Interface mutations in a minibinder against a GDSL-type esterase/lipase

The target was a GDSL-type esterase/lipase family protein from Eubacteriales.

Target sequence: MKNVLFYGDSNTWGYQGDNPMHRLDADKRYTGVVAAQFPDVHFIEEGLCGRTICSTDPIDYGRNGMAMLPALLATHDPLDVIVIMLGTNDSKAMYGHSPFTISDAMDRTIKLMQSPLLWSNTMQKPQILLVAPPKMGENLADSVYYGMFDESSAALIRALPARFRTLAEKYGCAFVDGSAVTAAKCSDQIHLTAEEHAVLGRLIADKLRELL

The site consisted mostly of target loops. It included the stretch from A141 to F149, rich in aromatic and other hydrophobic side chains, along with P20, M21, I59 and M94 and the charged residues D57, D60 and K92. The starting design was a helical minibinder of 93 residues.

Starting sequence: SRRRREVNEAFGGAFYAKATGDKEEQRRLIKRLIELKVSSNDIYARISVAAAAMTPELVAELAGLTNLERFDRLVERMAEDPRYRRDAEFLRS

The predicted pose of the binder on its target:
Amino acid sequence: MKNVLFYGDSNTWGYQGDNPMHRLDADKRYTGVVAAQFPDVHFIEEGLCGRTICSTDPIDYGRNGMAMLPALLATHDPLDVIVIMLGTNDSKAMYGHSPFTISDAMDRTIKLMQSPLLWSNTMQKPQILLVAPPKMGENLADSVYYGMFDESSAALIRALPARFRTLAEKYGCAFVDGSAVTAAKCSDQIHLTAEEHAVLGRLIADKLRELL
Amino acid sequence: SRRRREVNEAFGGAFYAKATGDKEEQRRLIKRLIELKVSSNDIYARISVAAAAMTPELVAELAGLTNLERFDRLVERMAEDPRYRRDAEFLRS
């Protein structure tokens, strides 16, 4: 039986932008949409609201994705595929990133995920499916999140697909451009609706089928 | 406490700025809340909850108030409405 882990943020957890502090049902969030297409695969969900690639939130614990990743991954050895979708929270105005600093962070994260030191129980290295995050919606200025995210955030996210594709080529990872999906329907313009999750899930499932 | 009043004041202003479309004031008060060490998740949740309860009538009622008074009045009005009573309790916490 194959083991597949989803590593992500609030859009992996299934946060409901129009029903705050609530999670989309398991079959409605994209991880569940993918899982339904592979009934003989064991899926592990590691979506954490606020998770970044490598940015440290000064208040909310454990949001630095790279810092927490070694213990998390080693717990699940062996993994056949890691599906990683991060970068949205790194674009928060408070972190001050550029497209370069975000892509450099993902570069270092991919190196870490491929380190034989993480997979020392089985000596089996996972494949990586790198997913560029969805675009922010055009009405971000009207979001309750405006100020935490702003126009600079939206621009950073738009720059990620090309940079992450280059990283995927560099490290032999599979790639899905999640920016084919835009967070257009929730009023917060950051979180995906069930319908948007389903589109993203189908894109990921199509690529995942090639890897399994 | 002084910190609690400063947080409530910043939230009251942010709720009103969101409701009136004052983008720059909203951005300023979000930054203030971060400086006051309010978690990002808490900021999101509280502004979202308040926005859902904000009617044009309530916005008009809040217009002449200070930001701290805006917080207190909004929570009071939410507590009086069965639809928002639990949300009012959340905002008070």

All complexes were modeled, so both structures and binding outcomes were predictions rather than measurements. Each candidate was made from, and compared with, the best design so far, called the incumbent. Mutated positions always refer to the binder.

(1) The first candidate combined K to L at position 23, R to Y at position 27 and I to V at position 47. In binder helix 2, K23 and R27 had formed salt bridges with target D142 and D150, respectively, while I47 in helix 3 had rested against target V144. The predicted affinity class was severely compromised. The binder could not be placed reliably on the target. Removing both salt bridges may have contributed, but the mutations were not separated.

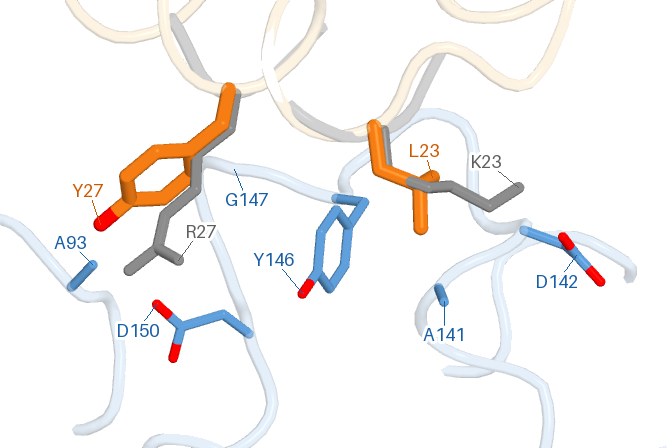
K to L at position 23 and R to Y at position 27 near target D142, Y146 and D150, with old side chains gray, new ones orange and target residues blue. Throughout, dashed lines are the polar contacts of just the one model drawn; a bond that most other predictions lack is treated as absent in the text.

(2) This candidate carried Q to R at position 26, R to H at position 27 and N to L at position 41. Binder Q26 had hydrogen-bonded to the target backbone at S143, V144 and Y146, binder R27 had paired with target D150, and binder N41 had only grazed target C49, D60 and R63. In this binder, the mutations were predicted to reduce binding sharply. No dependable complex emerged, possibly because the longer arginine could not reproduce the glutamine's backbone hydrogen bonds.

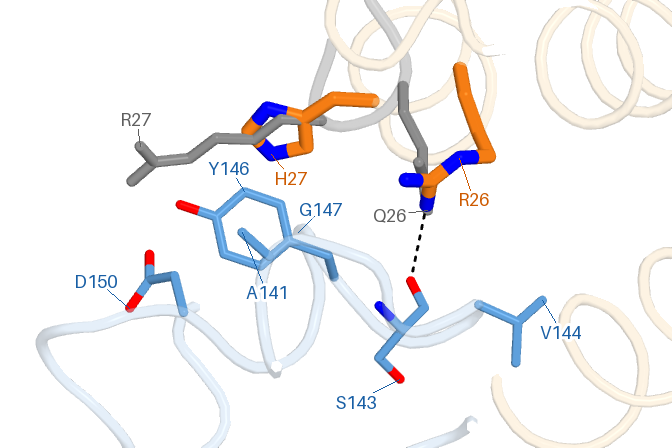
Q to R at position 26 and R to H at position 27, with target S143, V144, Y146 and D150.

(3) K to W at position 23 was paired with I to Y at position 30. The lysine had contacted target A141, D142 and Y146, and the isoleucine, also in helix 2, had lain against target G147 and M148. The modeled interface was plausibly far less stable. The binder's placement was uncertain, so crowding by the two large rings remained only a conjecture.

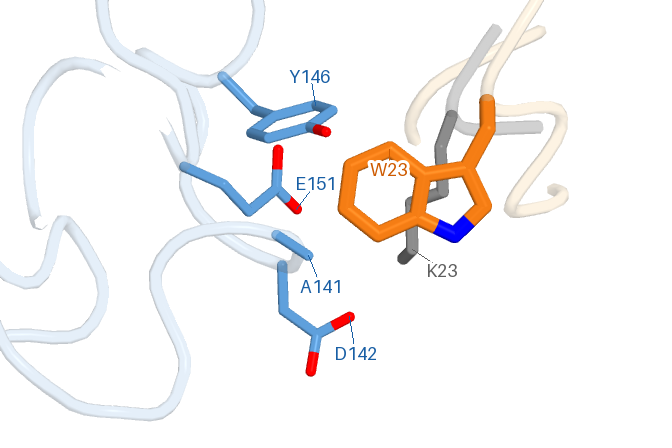
K to W at position 23, overlaid on the incumbent's pose beside target A141, D142 and Y146.

(4) The mutations were R to E at position 27, whose arginine had paired with target D150, and A to E at position 51, whose alanine in helix 3 had scarcely reached target V144. The computed affinity class was heavily compromised. Binder E27 met target Y146 and G147 but lay close to the like charge of D150. Binder E51 leaned on target V144, and binder K23 lost contact with target Y146. Charge repulsion, a carboxylate against a hydrophobic side chain, or both could have been responsible.

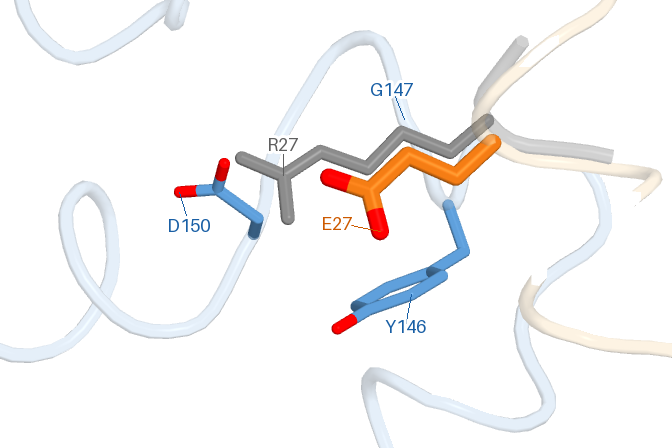
R to E at position 27, with target Y146, G147 and D150.

(5) R to V at position 27 was made alone, replacing the arginine that had touched target G147 and paired with D150. In this binder, the mutation was not expected to alter binding appreciably. The valine sat against target Y146 and G147, suggesting that the salt bridge was dispensable or that nonpolar contact made up for it. The starting design remained the incumbent.

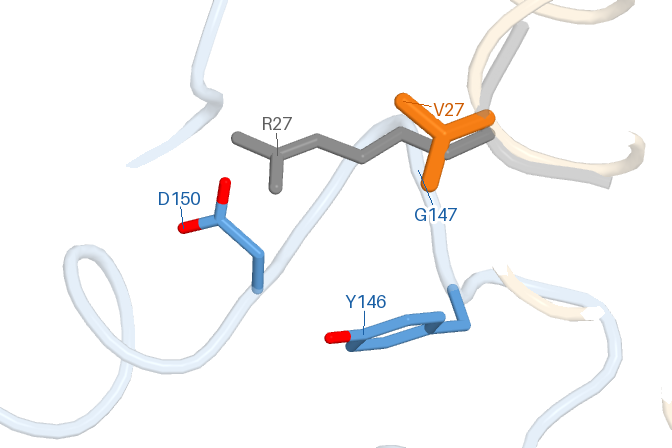
R to V at position 27, with target Y146, G147 and D150.

(6) Helix 3 received Y to E at position 44, A to D at position 45 and S to A at position 48. The tyrosine had contacted target Y145 and M148, the alanine target M21, and the serine target P20. The modeled interface was plausibly more stable, and this candidate became the incumbent. The earlier contacts persisted, while binder E44 added a salt bridge to target K92, binder D45 a hydrogen bond to target Y15, and binder A48 contact with target Y145. Binder S40 and N41 also gained hydrogen bonds, to target K92 and the C49 backbone, respectively. The wider polar network probably helped, although no single mutation could be credited.

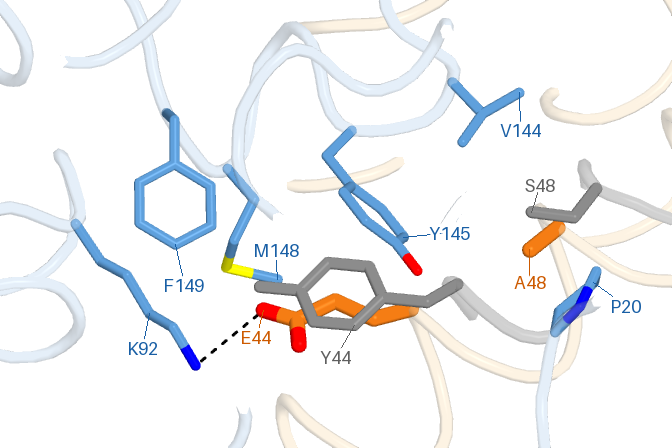
Y to E at position 44 and S to A at position 48, with target P20, K92, Y145 and M148.

(7) E to D at position 44 accompanied D to A at position 45. The glutamate had engaged target K92, Y145 and M148, and the aspartate target Y15 and M21. The predicted affinity class was greatly compromised. Binder D44 kept the same partners, whereas binder A45 lost the hydrogen bond to target Y15 and only brushed M21. Binder N41 exchanged its bond to target C49 for bonds to D60 and K92, and binder R27 gained one to target Y146. The losses at position 45 or the shorter reach at 44 may have mattered, but the contacts did not readily explain so large a decline.

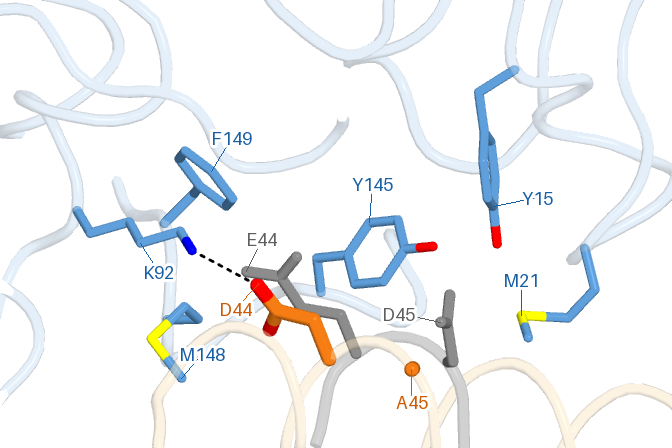
E to D at position 44 and D to A at position 45, with target Y15, M21, K92 and Y145.

(8) This candidate combined K to F at position 18, K to M at position 23 and F to S at position 90. Binder K18, in helix 1, had hydrogen-bonded to the target D142 backbone and touched S143 and V144. Binder K23 had paired with target D142, and binder F90, in helix 6, had contacted target M21. The mutations were predicted to reduce binding greatly. Modeling gave no trustworthy arrangement, perhaps because both polar links to target D142 and an aromatic contact were removed together.

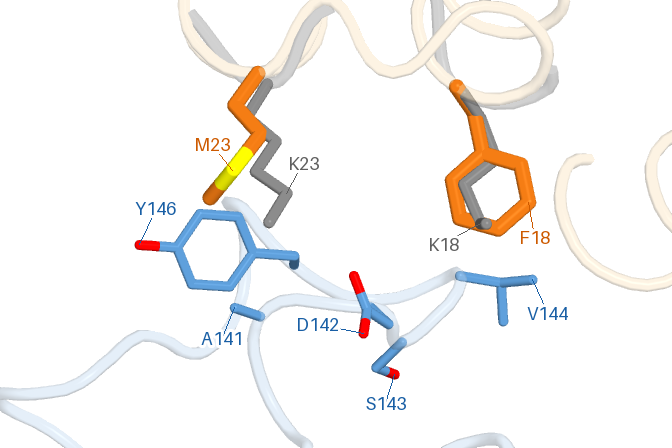
K to M at position 23 and K to F at position 18, overlaid on the incumbent's pose near target D142, S143 and V144.

(9) A to S at position 48 restored the starting residue where alanine had touched target P20 and Y145. The modeled interface was plausibly as stable as before, and the incumbent kept its alanine. The serine retained contact with target P20 and hydrogen-bonded to Y145. Either small residue seemed to fit, implying that the gain in candidate 6 came mainly from position 44, position 45 or both.

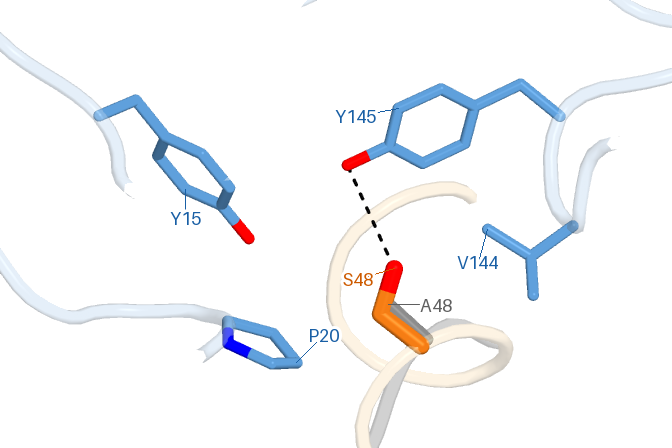
A to S at position 48, with target P20 and Y145.

(10) The mutations were I to K at position 30, D to E at position 45 and A to Q at position 48. The isoleucine had contacted target G147 and M148, the aspartate target Y15 and M21, and the alanine target P20 and Y145. The expected affinity class was severely compromised. No reliable binding geometry was obtained. A charge on a hydrophobic patch, or longer side chains where helix 3 approached the target, may have disrupted the fit.

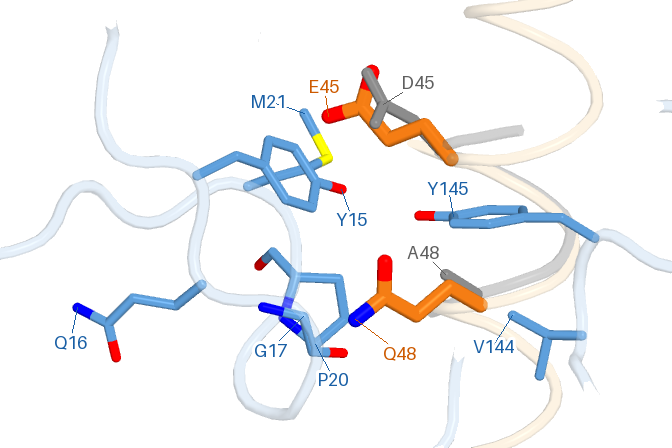
A to Q at position 48 and D to E at position 45, overlaid on the incumbent's pose near target Y15, P20, M21 and Y145.

(11) K to I at position 18 was combined with R to V at position 27. The lysine had contacted target D142 through V144, and the arginine had lain along target Y146 and G147 while pairing with D150. In this binder, the mutations boosted predicted binding, and both passed into the new incumbent. Binder I18 rested on target V144 and binder V27 on target Y146, which binder K23 no longer touched. Compact hydrophobic side chains may have suited this surface better than flexible, charged ones. The neutral result of candidate 5 pointed toward position 18, although that mutation was never tested alone.

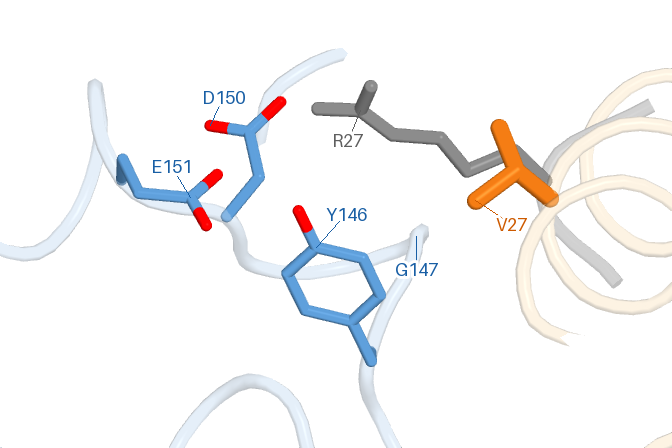
R to V at position 27, with target Y146, G147, D150 and E151.

(12) V to F at position 27 came with S to E at position 40. The valine had touched target Y146, while the serine, at the start of helix 3, had hydrogen-bonded to target D57 and K92 and contacted M148. The modeled interface was plausibly much less stable. The complex was too uncertain to assign contacts. Glutamate might have been repelled by target D57, though the bulk of phenylalanine could also have interfered.

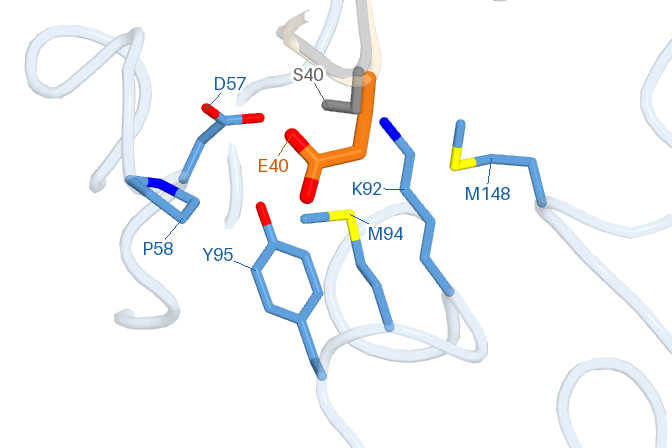
S to E at position 40, overlaid on the incumbent's pose beside target D57, K92 and M148.

(13) This candidate carried Q to K at position 26, S to D at position 39 and N to D at position 41. The glutamine had bonded to the target backbone at S143, V144 and Y146, the loop serine had touched target I59, and the asparagine had bonded to the target C49 backbone. The predicted affinity class was strongly compromised. Of the glutamine's hydrogen bonds, binder K26 kept only that to target S143. Binder D39 bonded to the target backbone at I59 and D60, and binder D41 formed salt bridges with target R63 and K92, but both aspartates lay near target D57. Repulsion and the lost backbone bonds probably outweighed the additions.

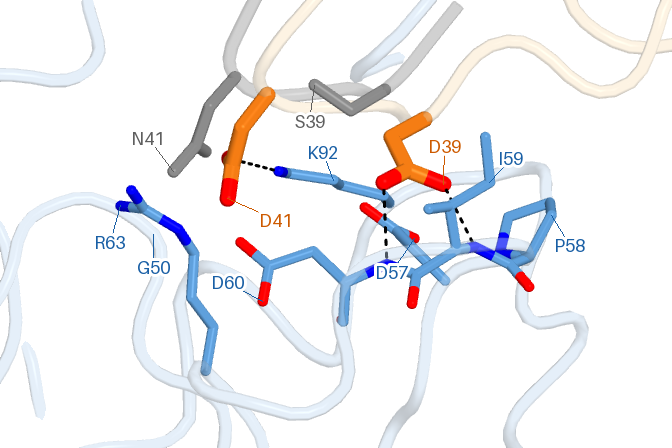
N to D at position 41 and S to D at position 39, with target D57, I59, D60, R63 and K92.

(14) K to R at position 23, S to A at position 40 and I to F at position 47 were made together. The lysine had paired with target D142, the serine had bonded to target D57 and K92, and the isoleucine had adjoined target Y145. In this binder, the mutations were computed to reduce binding steeply. No convincing placement was found. Arginine preserved the charge, so the missing hydroxyl or the added ring seemed likelier causes, though neither was isolated.

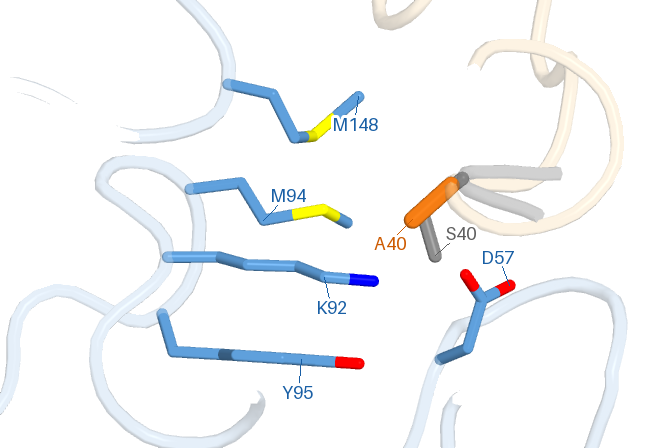
S to A at position 40, overlaid on the incumbent's pose beside target D57, K92 and M148.

(15) The mutations were E to D at position 44, A to T at position 48 and F to L at position 90. The glutamate had engaged target K92, Y145 and M148, the alanine target P20 and Y145, and the phenylalanine target M21. The modeled interface was plausibly far less stable. The binder's orientation was unresolved, leaving no contacts to explain the result. Although chemically modest, the changes in length and branching may together have spoiled a close fit.

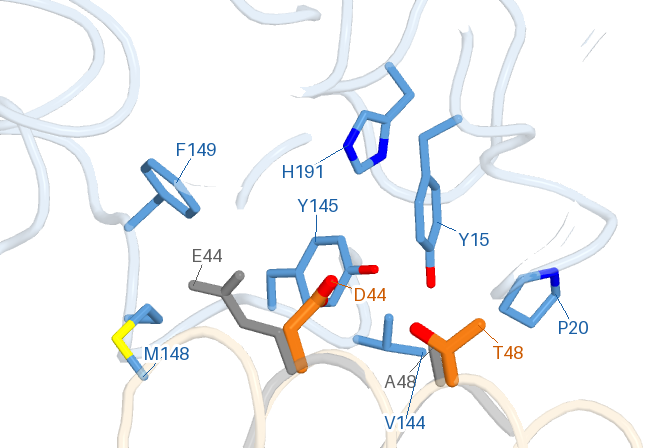
A to T at position 48 and E to D at position 44, overlaid on the incumbent's pose near target P20, Y145 and M148.

(16) E to M at position 44 replaced the glutamate that had paired with target K92 and lain against Y145 and M148. The predicted affinity class was improved, and this candidate became the incumbent. Methionine gave up the salt bridge but kept contact with target Y145 and M148 and reached F149. Binder S40 added contact with target K92, and binder N41 bonded to target D60 and K92 instead of C49, while binder V49 lost contact with target P20. A flexible hydrophobic side chain apparently suited this largely nonpolar cluster, with neighboring binder residues supplying polar partners for target K92.

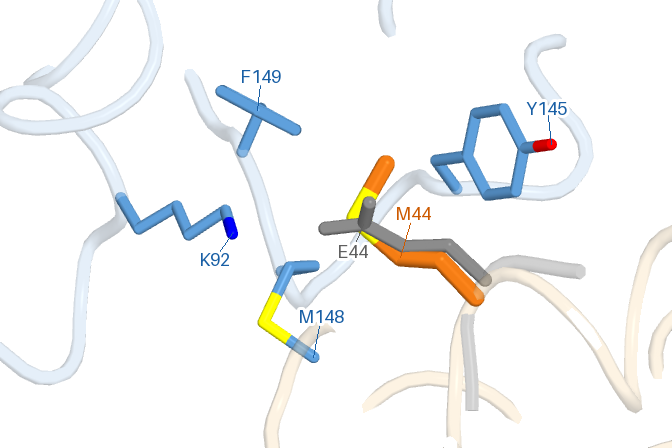
E to M at position 44, with target K92, Y145, M148 and F149.

Candidate 16 was the best design overall, with a confidently modeled interface and far better predicted binding than the start. Its net mutations were K to I at position 18, R to V at position 27, Y to M at position 44, A to D at position 45 and S to A at position 48.

Final sequence: SRRRREVNEAFGGAFYAIATGDKEEQVRLIKRLIELKVSSNDIMDRIAVAAAAMTPELVAELAGLTNLERFDRLVERMAEDPRYRRDAEFLRS

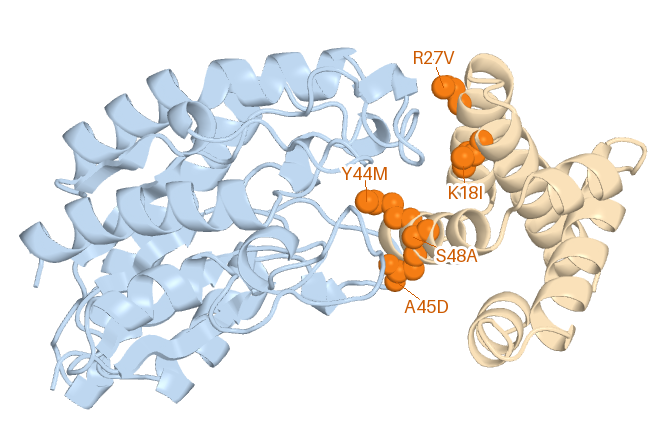
The final complex, with the target pale blue, the binder pale orange and side chains differing from the start as orange spheres.

Overall, the predictions favored aliphatic side chains over the target stretch from V144 to F149, supplied by binder I18, V27, I30, I34, I43, M44 and I47. Methionine at position 44 was the only gain isolated by a single mutation. Around this core, the favored designs retained polar anchors: binder K23 for target D142, binder Q26 for the target backbone, and the neutral binder residues S40 and N41 for target D57, D60 and K92. Support for these anchors was indirect, since they were changed only in combinations. The predictions also favored designs with aspartate at position 45, beside target M21, and a small alanine or serine at position 48, beside target P20. They disfavored combinations that placed acids near target D57 or D150, replaced the polar anchors, shortened position 44 to aspartate, enlarged position 48 beyond serine, or introduced aromatic rings at positions 18, 23, 27, 30 or 47.